Designing a nanobody against a bacterial TfoX N-terminal domain-containing protein

The target is a bacterial TfoX N-terminal domain-containing protein, or possibly one domain of it: MPYDPHLADLMRDALKRRKGISEKKMFGGFCWMLNGNMLCGVEVGRFMFRVGKDLEAEALTRPGAVVIDFNGRRMGGMVWVEADACIETGLKDWISFAAQFAGSLPPK

The starting nanobody binder, numbered sequentially like the target: EVQLQASGGGLVQPGGSLRLSCAASGIDVDDLVNSWYRQAPGKQREVVATIVGDFMIDYQDSVEGRFTISRDMAKNTVYLQMNSLKPEDTAVYFCNAGYLYSGGPGYWGQGTQVTVSS

In silico complex, binder last:
Amino acid sequence: MPYDPHLADLMRDALKRRKGISEKKMFGGFCWMLNGNMLCGVEVGRFMFRVGKDLEAEALTRPGAVVIDFNGRRMGGMVWVEADACIETGLKDWISFAAQFAGSLPPK
Amino acid sequence: EVQLQASGGGLVQPGGSLRLSCAASGIDVDDLVNSWYRQAPGKQREVVATIVGDFMIDYQDSVEGRFTISRDMAKNTVYLQMNSLKPEDTAVYFCNAGYLYSGGPGYWGQGTQVTVSS
């Protein structure tokens, strides 16, 4: 299943001035890595952010954020965020929030 | 055509080890959520281990510490190393691969029988 090209372009624009960013085609869509560690992704209609388990509860208080389940298993430390809610509340703010976790990891 | 080929099952004594392999063709295991499931006689199929990219691995409580899921991306293969096998591990084991965003069933390999008997 492809990703939404408009959402991917929005993410690219939001990330364009951040150092250490690379793109990777993954999970049937696009993901962006910060120093080789997964930071965020895009799918149809929503963004994915990797926030880590310690910040997950805080992330879920934000508008449009929901847990990720795969085949009945919760993917801890990652959230889906509805694109409309994310754009309205600030895509760059979400990126900065997720970068707290990904930026703390050893570079790969 | 996407194919998953599971192998490595067999008969083993309690305490023994087996390594299951799931070779993929037509799709890149790095793009997927890869899981091993098992189904014992008279029971529902249950997830045993899951690996997501290079950043998340999860195990069923009953196998944690004994089973290890891993990937060899050069061979496009997912492994399940099963140590300290118990009779209750007896089941048909299946590999599954799917996209993270999809709620559908993904791709399934054919099962491989693991029998742990005294």
């Amino acid at each position: 299943m492809p990703y939404d090209p408009h959402l991917a372009d929005l993410m690219r624009d939001a990330l364009k001035r951040r150092k250490g960013i690379s793109e990777k085609k993954m999970f049937g869509g696009f993901c962006w890595m910060l120093n080789g560690n997964m930071l965020c992704g895009v799918e149809v209609g929503r963004f994915m952010f990797r926030v880590g388990k310690d910040l997950e509860a805080e992330a879920l208080t934000r508008p449009g954020a929901v847990v990720i389940d795969f085949n009945g298993r919760r993917m801890g430390g990652m959230v889906w965020v509805e694109a409309d809610a994310c754009i309205e509340t600030g895509l760059k703010d979400w990126i900065s929030f997720a970068a707290q976790f990904a930026g703390s990891l050893p570079p790969k | 055509e996407v194919q998953l080929q599971a192998s490595g099952g067999g008969l083993v004594q309690p305490g023994g080890s087996l390594r299951l392999s799931c070779a993929a063709s037509g799709i890149d295991v790095d793009d997927l959520v890869n899981s091993w499931y098992r189904q014992a006689p008279g029971k529902q199929r249950e997830v045993v281990a899951t690996i997501v990219g290079d950043f998340m691995i999860d195990y069923q409580d009953s196998v944690e510490g004994r089973f290890t899921i891993s990937r060899d991306m050069a061979k496009n293969t997912v492994y399940l190393q099963m140590n300290s096998l118990k009779p209750e591990d007896t089941a048909v084991y299946f590999c599954n691969a799917g996209y993270l965003y999809s709620g559908g069933p993904g791709y399934w390999g054919q099962g491989t029988q693991v029998t742990v008997s005294s």

All structures and outcomes here come from computational prediction, and none is measured.

1. Binder Asp54, in CDR2, forms a salt bridge with target Lys108. What does the swap D54Y do?

Prediction: The candidate is a poorer predicted binder, so the starting design remains the reference, the best design so far. Tyr54 cannot be placed reliably, but losing the charge that pairs with the lysine is a plausible cost.

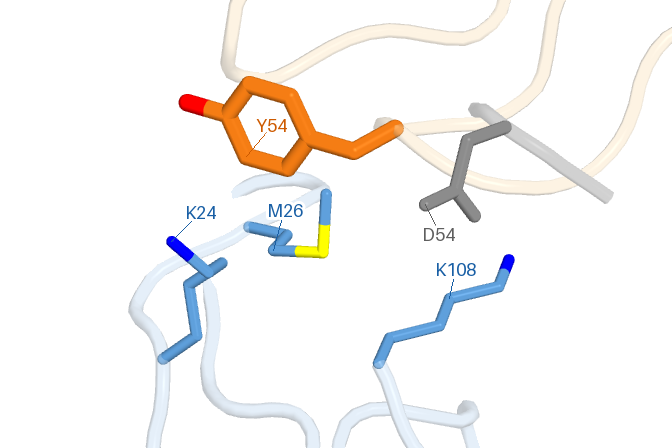
D54Y is shown with the old side chain gray, the new one orange, and target Lys24, Met26 and Lys108 blue. Dashes in these pictures mark polar contacts in a single prediction; some don't hold up in repeat predictions, and the text doesn't count them.

2. Binder Asp31, in CDR1, makes a backbone-to-backbone hydrogen bond with target Phe27. How does D31T fare?

Prediction: The swap is predicted to be neutral and is not kept. Thr31 makes the same bond, which probably depends little on the side chain.

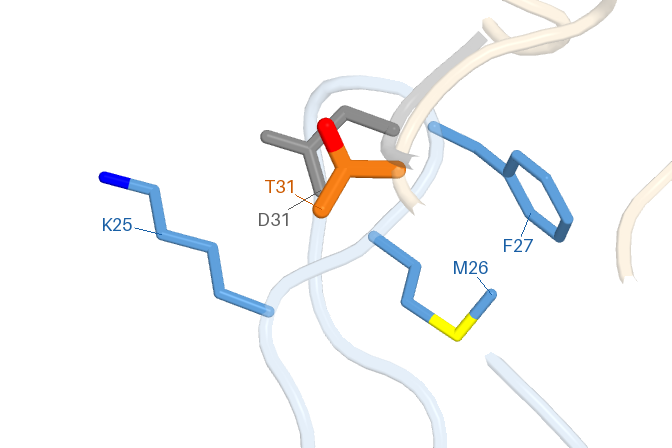
D31T is shown with target Lys25, Met26 and Phe27.

3. Binder Met56, in CDR2, rests against target Met75. What follows from M56Y?

Prediction: Predicted binding is improved, and this candidate becomes the reference. Tyr56 still lies against Met75 and adds a hydrogen bond to the backbone of target Arg74. Tyrosine likely suits this spot because it combines a nonpolar ring with a polar hydroxyl.

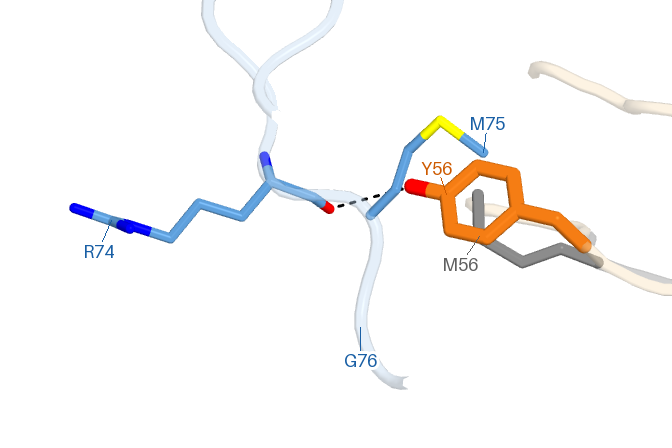
M56Y is shown with target Arg74, Met75 and Gly76.

4. Binder Asp30, in CDR1, forms a salt bridge with target Lys24, while binder Tyr99, in CDR3, lies against target Phe27 and Gly28. What happens with D30Q and Y99L together?

Prediction: The pair is predicted to be deleterious and is dropped. Gln30 only grazes target Met26, and Leu99 only grazes target Phe70. CDR2 contacts also shift, with binder Asp54 losing its salt bridge. The lost charge, the lost ring or both could be responsible.

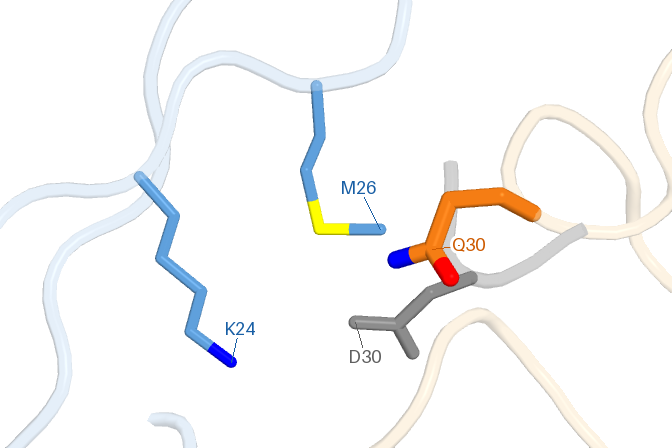
D30Q is shown with target Lys24 and Met26.

5. In CDR2, binder Val52 touches target Phe27 and Met75, and binder Asp58 forms a salt bridge with target Arg73. What do V52R and D58E do?

Prediction: Predicted binding is greatly reduced, and the reference stands. Neither new residue has a reliable modelled position. A long, charged arginine may fit badly among nonpolar neighbours, though the longer acid could also contribute.

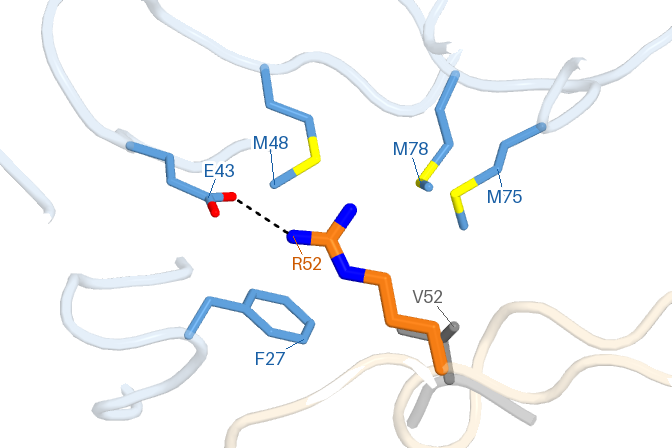
V52R is shown with target Phe27, Met48, Met75 and Met78.

6. Binder Asp31 bonds to the backbone of target Phe27, and binder Phe55, in CDR2, sits against target Phe27, Met38, Arg50 and Met78. How do D31Y and F55Y fare?

Prediction: Predicted binding is essentially unchanged, and neither swap is kept. Tyr31 retains the backbone bond. Tyr55 contacts target Lys24, Met26, Met33 and Met38, with a hydrogen bond to Lys24 and a backbone hydrogen bond to Arg50. Binder Asp30 and Asp54 lose their salt bridges, so gains and losses may cancel.

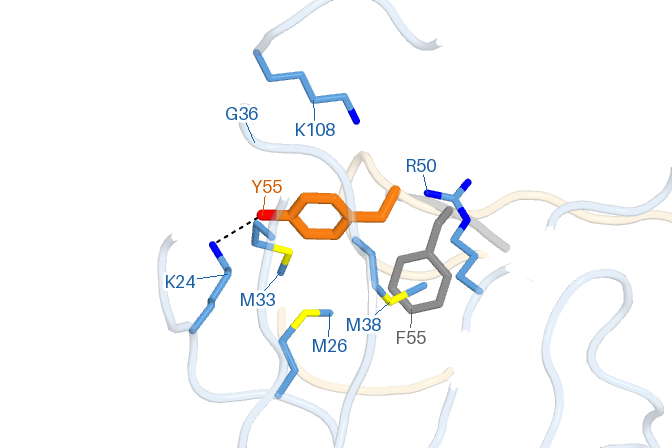
F55Y is shown with target Lys24, Met26, Met33, Met38 and Arg50.

7. Binder Tyr56 touches target Met75 and bonds to the Arg74 backbone, while binder Tyr59, also in CDR2, makes a backbone hydrogen bond to target Arg73. What comes of Y56L with Y59N?

Prediction: This candidate is a poorer predicted binder and is set aside. Leu56 keeps the Met75 contact without the hydrogen bond, and Asn59 hardly reaches Arg73. Binder Gln60 gains a bond to Arg73, apparently too little to compensate.

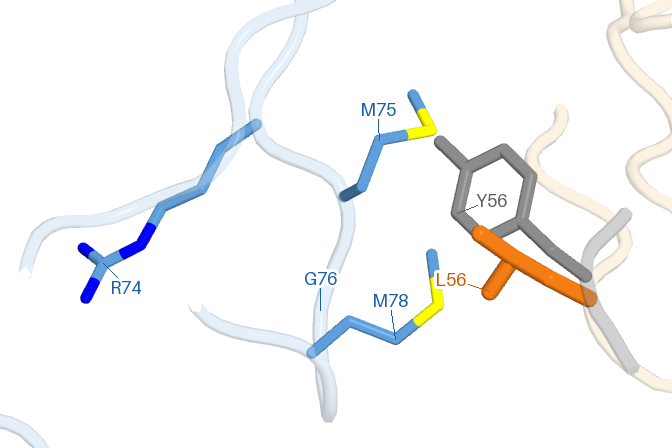
Y56L is shown with target Arg74, Met75 and Met78.

8. In CDR3, binder Tyr101 contacts target Phe27, Gly29, Val42, Glu43, Met48 and Trp80 and bonds to the Val42 backbone. Binder Gly103 has no lasting contact. What do Y101F and G103R do?

Prediction: Together they are predicted to be beneficial, and both enter the reference. Phe101 occupies much the same pocket and makes a backbone-to-backbone bond with target Phe27. Arg103 forms a salt bridge with target Glu43 and bonds to the Val44 backbone, although it lies against the like-charged target Arg46. The new charge pair may help, but this candidate cannot separate the swaps.

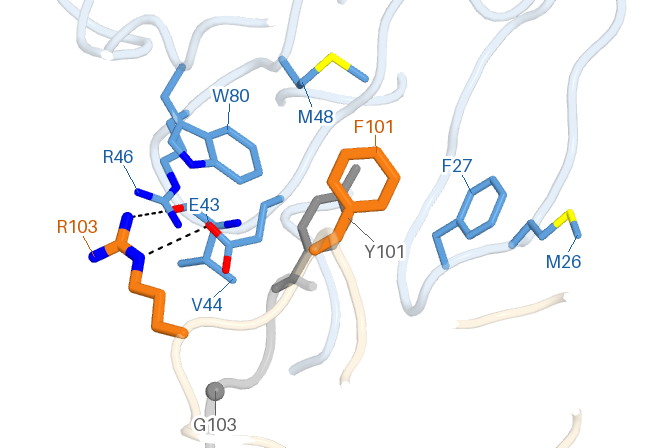
Y101F and G103R are shown with target Phe27, Glu43, Val44, Arg46 and Trp80.

9. Binder Asp31 now touches target Met26 and bonds to the Phe27 backbone. What is the effect of D31S?

Prediction: The result is a better predicted binder and the new reference. Ser31 bonds backbone to backbone with Phe27, binder Tyr56 regains a bond to target Arg74 lost in candidate 8, and other contacts come and go. A small, uncharged residue may let the loops settle more favorably.

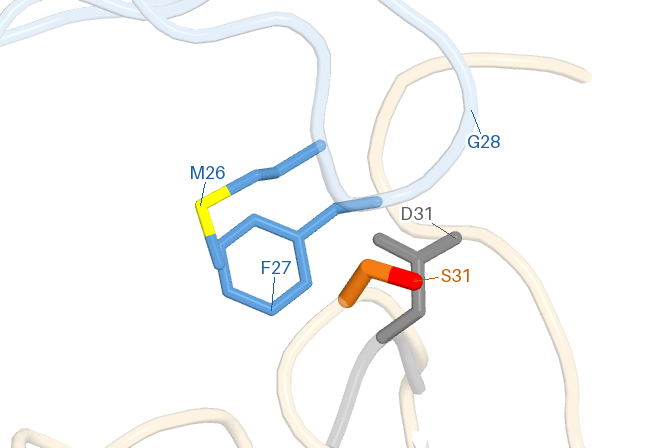
D31S is shown with target Met26, Phe27 and Gly28.

10. Binder Ser31 meets target Phe27 through their backbones. What does S31T change?

Prediction: The swap is predicted to be neutral, so serine stays. Thr31 keeps the bond and adds contact with target Met26, which seems to count for little.

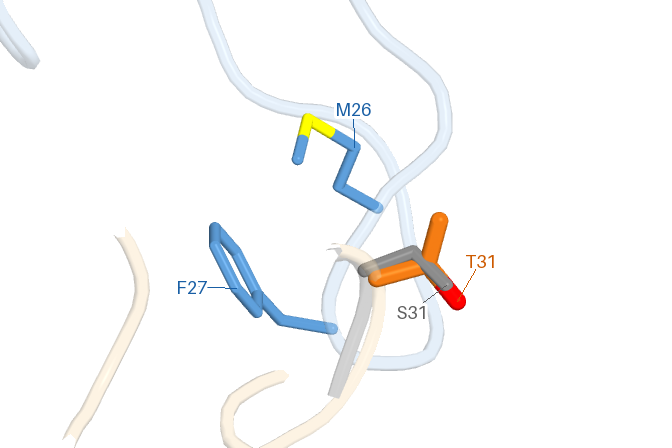
S31T is shown with target Met26 and Phe27.

11. Binder Gly53, in CDR2, just brushes target Phe27. Binder Leu100, in CDR3, shares a backbone bond with Phe27 and touches target Met75 and Trp80. How do G53A and L100F fare?

Prediction: They are predicted to be strongly deleterious and are discarded. Ala53 rests on Phe27, while Phe100 keeps the backbone bond and contacts target Phe27, Met48, Ile68, Met75 and Met78, leaving Trp80. These contacts do not readily explain the drop, though either larger residue might crowd the site.

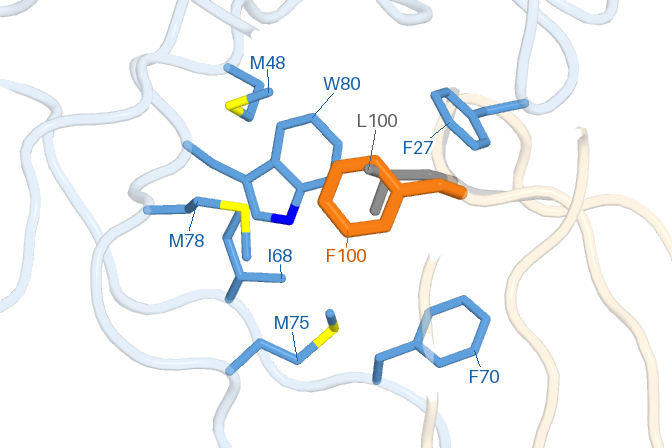
L100F is shown with target Phe27, Met48, Ile68, Met75 and Trp80.

12. Binder Phe101 fills a pocket lined by target Phe27, Gly29, Cys31, Met38, Gly41, Val42, Met48 and Trp80. Its neighbour Ser102 touches target Pro2 and Gly28. What follows from F101I and S102G?

Prediction: Predicted binding is sharply reduced, leaving the reference in place. Ile101 keeps the backbone bond with Phe27 but lies against only Phe27, Gly29 and Glu43 of the target. Gly102 makes a backbone bond to Glu43. The shorter, branched isoleucine probably underfills the pocket, and glycine may loosen the loop.

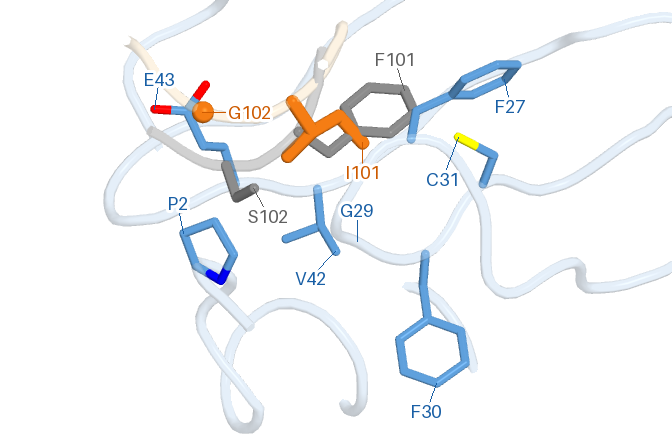
F101I and S102G are shown with target Pro2, Phe27, Gly29, Cys31 and Glu43.

13. Binder Leu32, in CDR1, grazes target Phe27. Binder Tyr56 bonds to the target Arg74 backbone and touches Met75 and Met78. What happens with L32I and Y56E?

Prediction: The candidate is a far poorer predicted binder and is not kept. Ile32 remains marginal. Glu56 forms a salt bridge with target Arg50 and still touches Met78, but leaves Arg74 and Met75. A charge may be a poor substitute for a ring beside methionines, though an effect of Ile32 cannot be excluded.

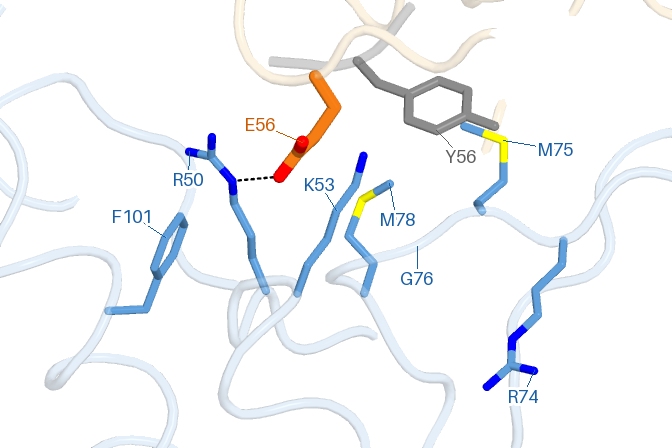
Y56E is shown with target Arg50, Arg74, Met75 and Met78.

14. Binder Tyr56 bonds to the target Arg74 backbone, and binder Phe101 sits in the pocket containing target Cys31, Met48 and Trp80. What if Y56F and F101Y move a hydroxyl from one ring to the other?

Prediction: The exchange is predicted to be highly deleterious, and the reference holds. Phe56 touches target Met75 without the Arg74 bond. Tyr101 keeps Trp80 but loses Cys31 and Met48, among others, while binder Leu100 loses its backbone bond and Arg103 its salt bridge. The added hydroxyl may displace CDR3, and the missing one may also matter.

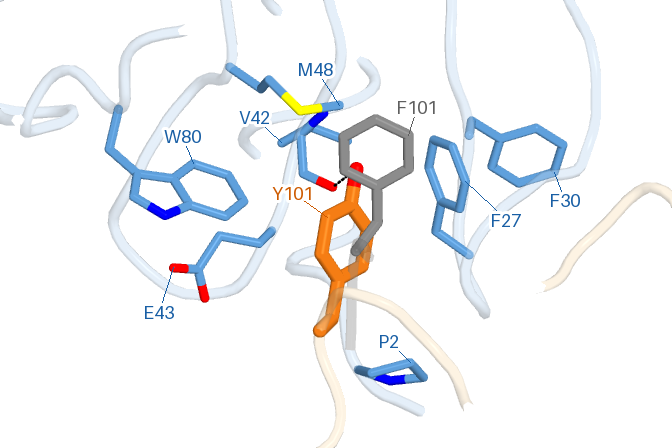
F101Y is shown with target Pro2, Phe27, Val42, Glu43 and Trp80.

15. Binder Arg103 forms a salt bridge with target Glu43 while sitting near the positive target Arg46. What does R103G do?

Prediction: Predicted binding is greatly reduced, so arginine stays. Gly103 makes no stable contact. This lone swap isolates position 103 and suggests that attraction to Glu43 outweighs repulsion from Arg46.

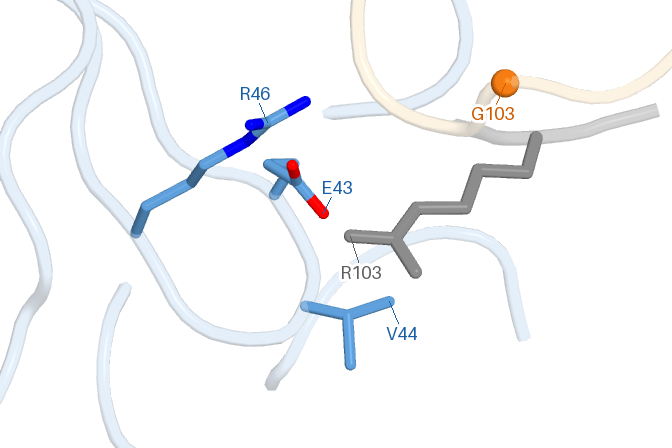
R103G is shown with target Glu43, Val44 and Arg46.

16. Binder Phe55 contacts target Phe27, Met38, Arg50 and Met78, and binder Tyr56 engages target Arg74, Met75 and Met78. How do F55H and Y56F fare?

Prediction: This is a much poorer predicted binder, and neither swap is kept. His55 touches target Phe27, Met33, Asn37 and Met38 and gains hydrogen bonds to Met38 and Arg50, but leaves Met78. Phe56 keeps its methionine contacts and loses the Arg74 bond. That loss or the more polar ring at 55 could explain the result.

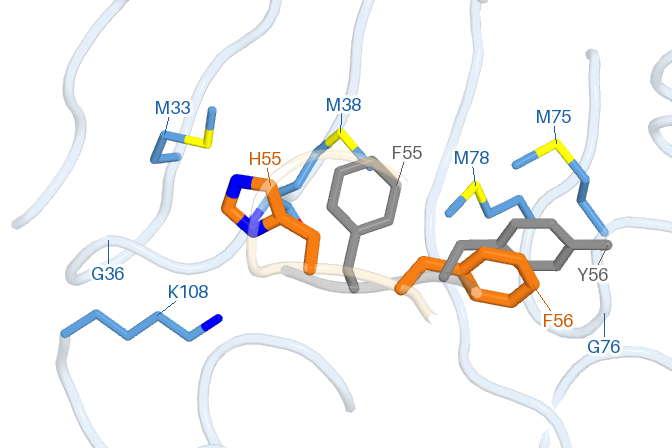
F55H and Y56F are shown with target Met33, Met38, Met75 and Met78.

The best design overall is candidate 9, carrying D31S, M56Y, Y101F and G103R. It is a far better predicted binder than the start, with moderate confidence in its modelled interface.

Its sequence: EVQLQASGGGLVQPGGSLRLSCAASGIDVDSLVNSWYRQAPGKQREVVATIVGDFYIDYQDSVEGRFTISRDMAKNTVYLQMNSLKPEDTAVYFCNAGYLFSRGPGYWGQGTQVTVSS

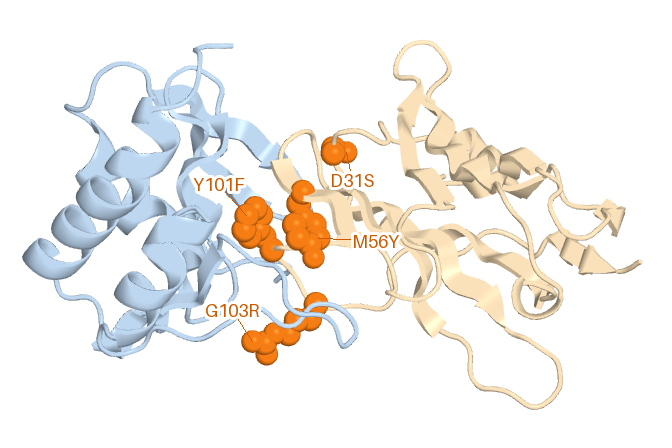
The final complex is shown with the target pale blue, the binder pale orange, and side chains that differ from the start as orange spheres.

The predictions favor a binder that surrounds target Phe27 and covers the nearby methionines with nonpolar side chains. In CDR3, that means Leu100 and Phe101, both bonded to the Phe27 backbone, followed by a positive Arg103 for target Glu43. In CDR2, it means a compact Val52, an aromatic Phe55 and a Tyr56 whose hydroxyl can reach the target Arg74 backbone, with acidic Asp54 and Asp58 facing target Lys108 and Arg73. Binder position 31 works through its backbone, with serine preferred and threonine comparable.

Single swaps support Ser31, Asp54, Tyr56 and Arg103, whereas the other preferences rest on paired swaps and are less certain. The predictions argue against removing the charge at binder position 54 or 103 and, more tentatively, against a charge at 52, extra bulk at 53 or 100, histidine at 55, or replacing Tyr56 or Phe101.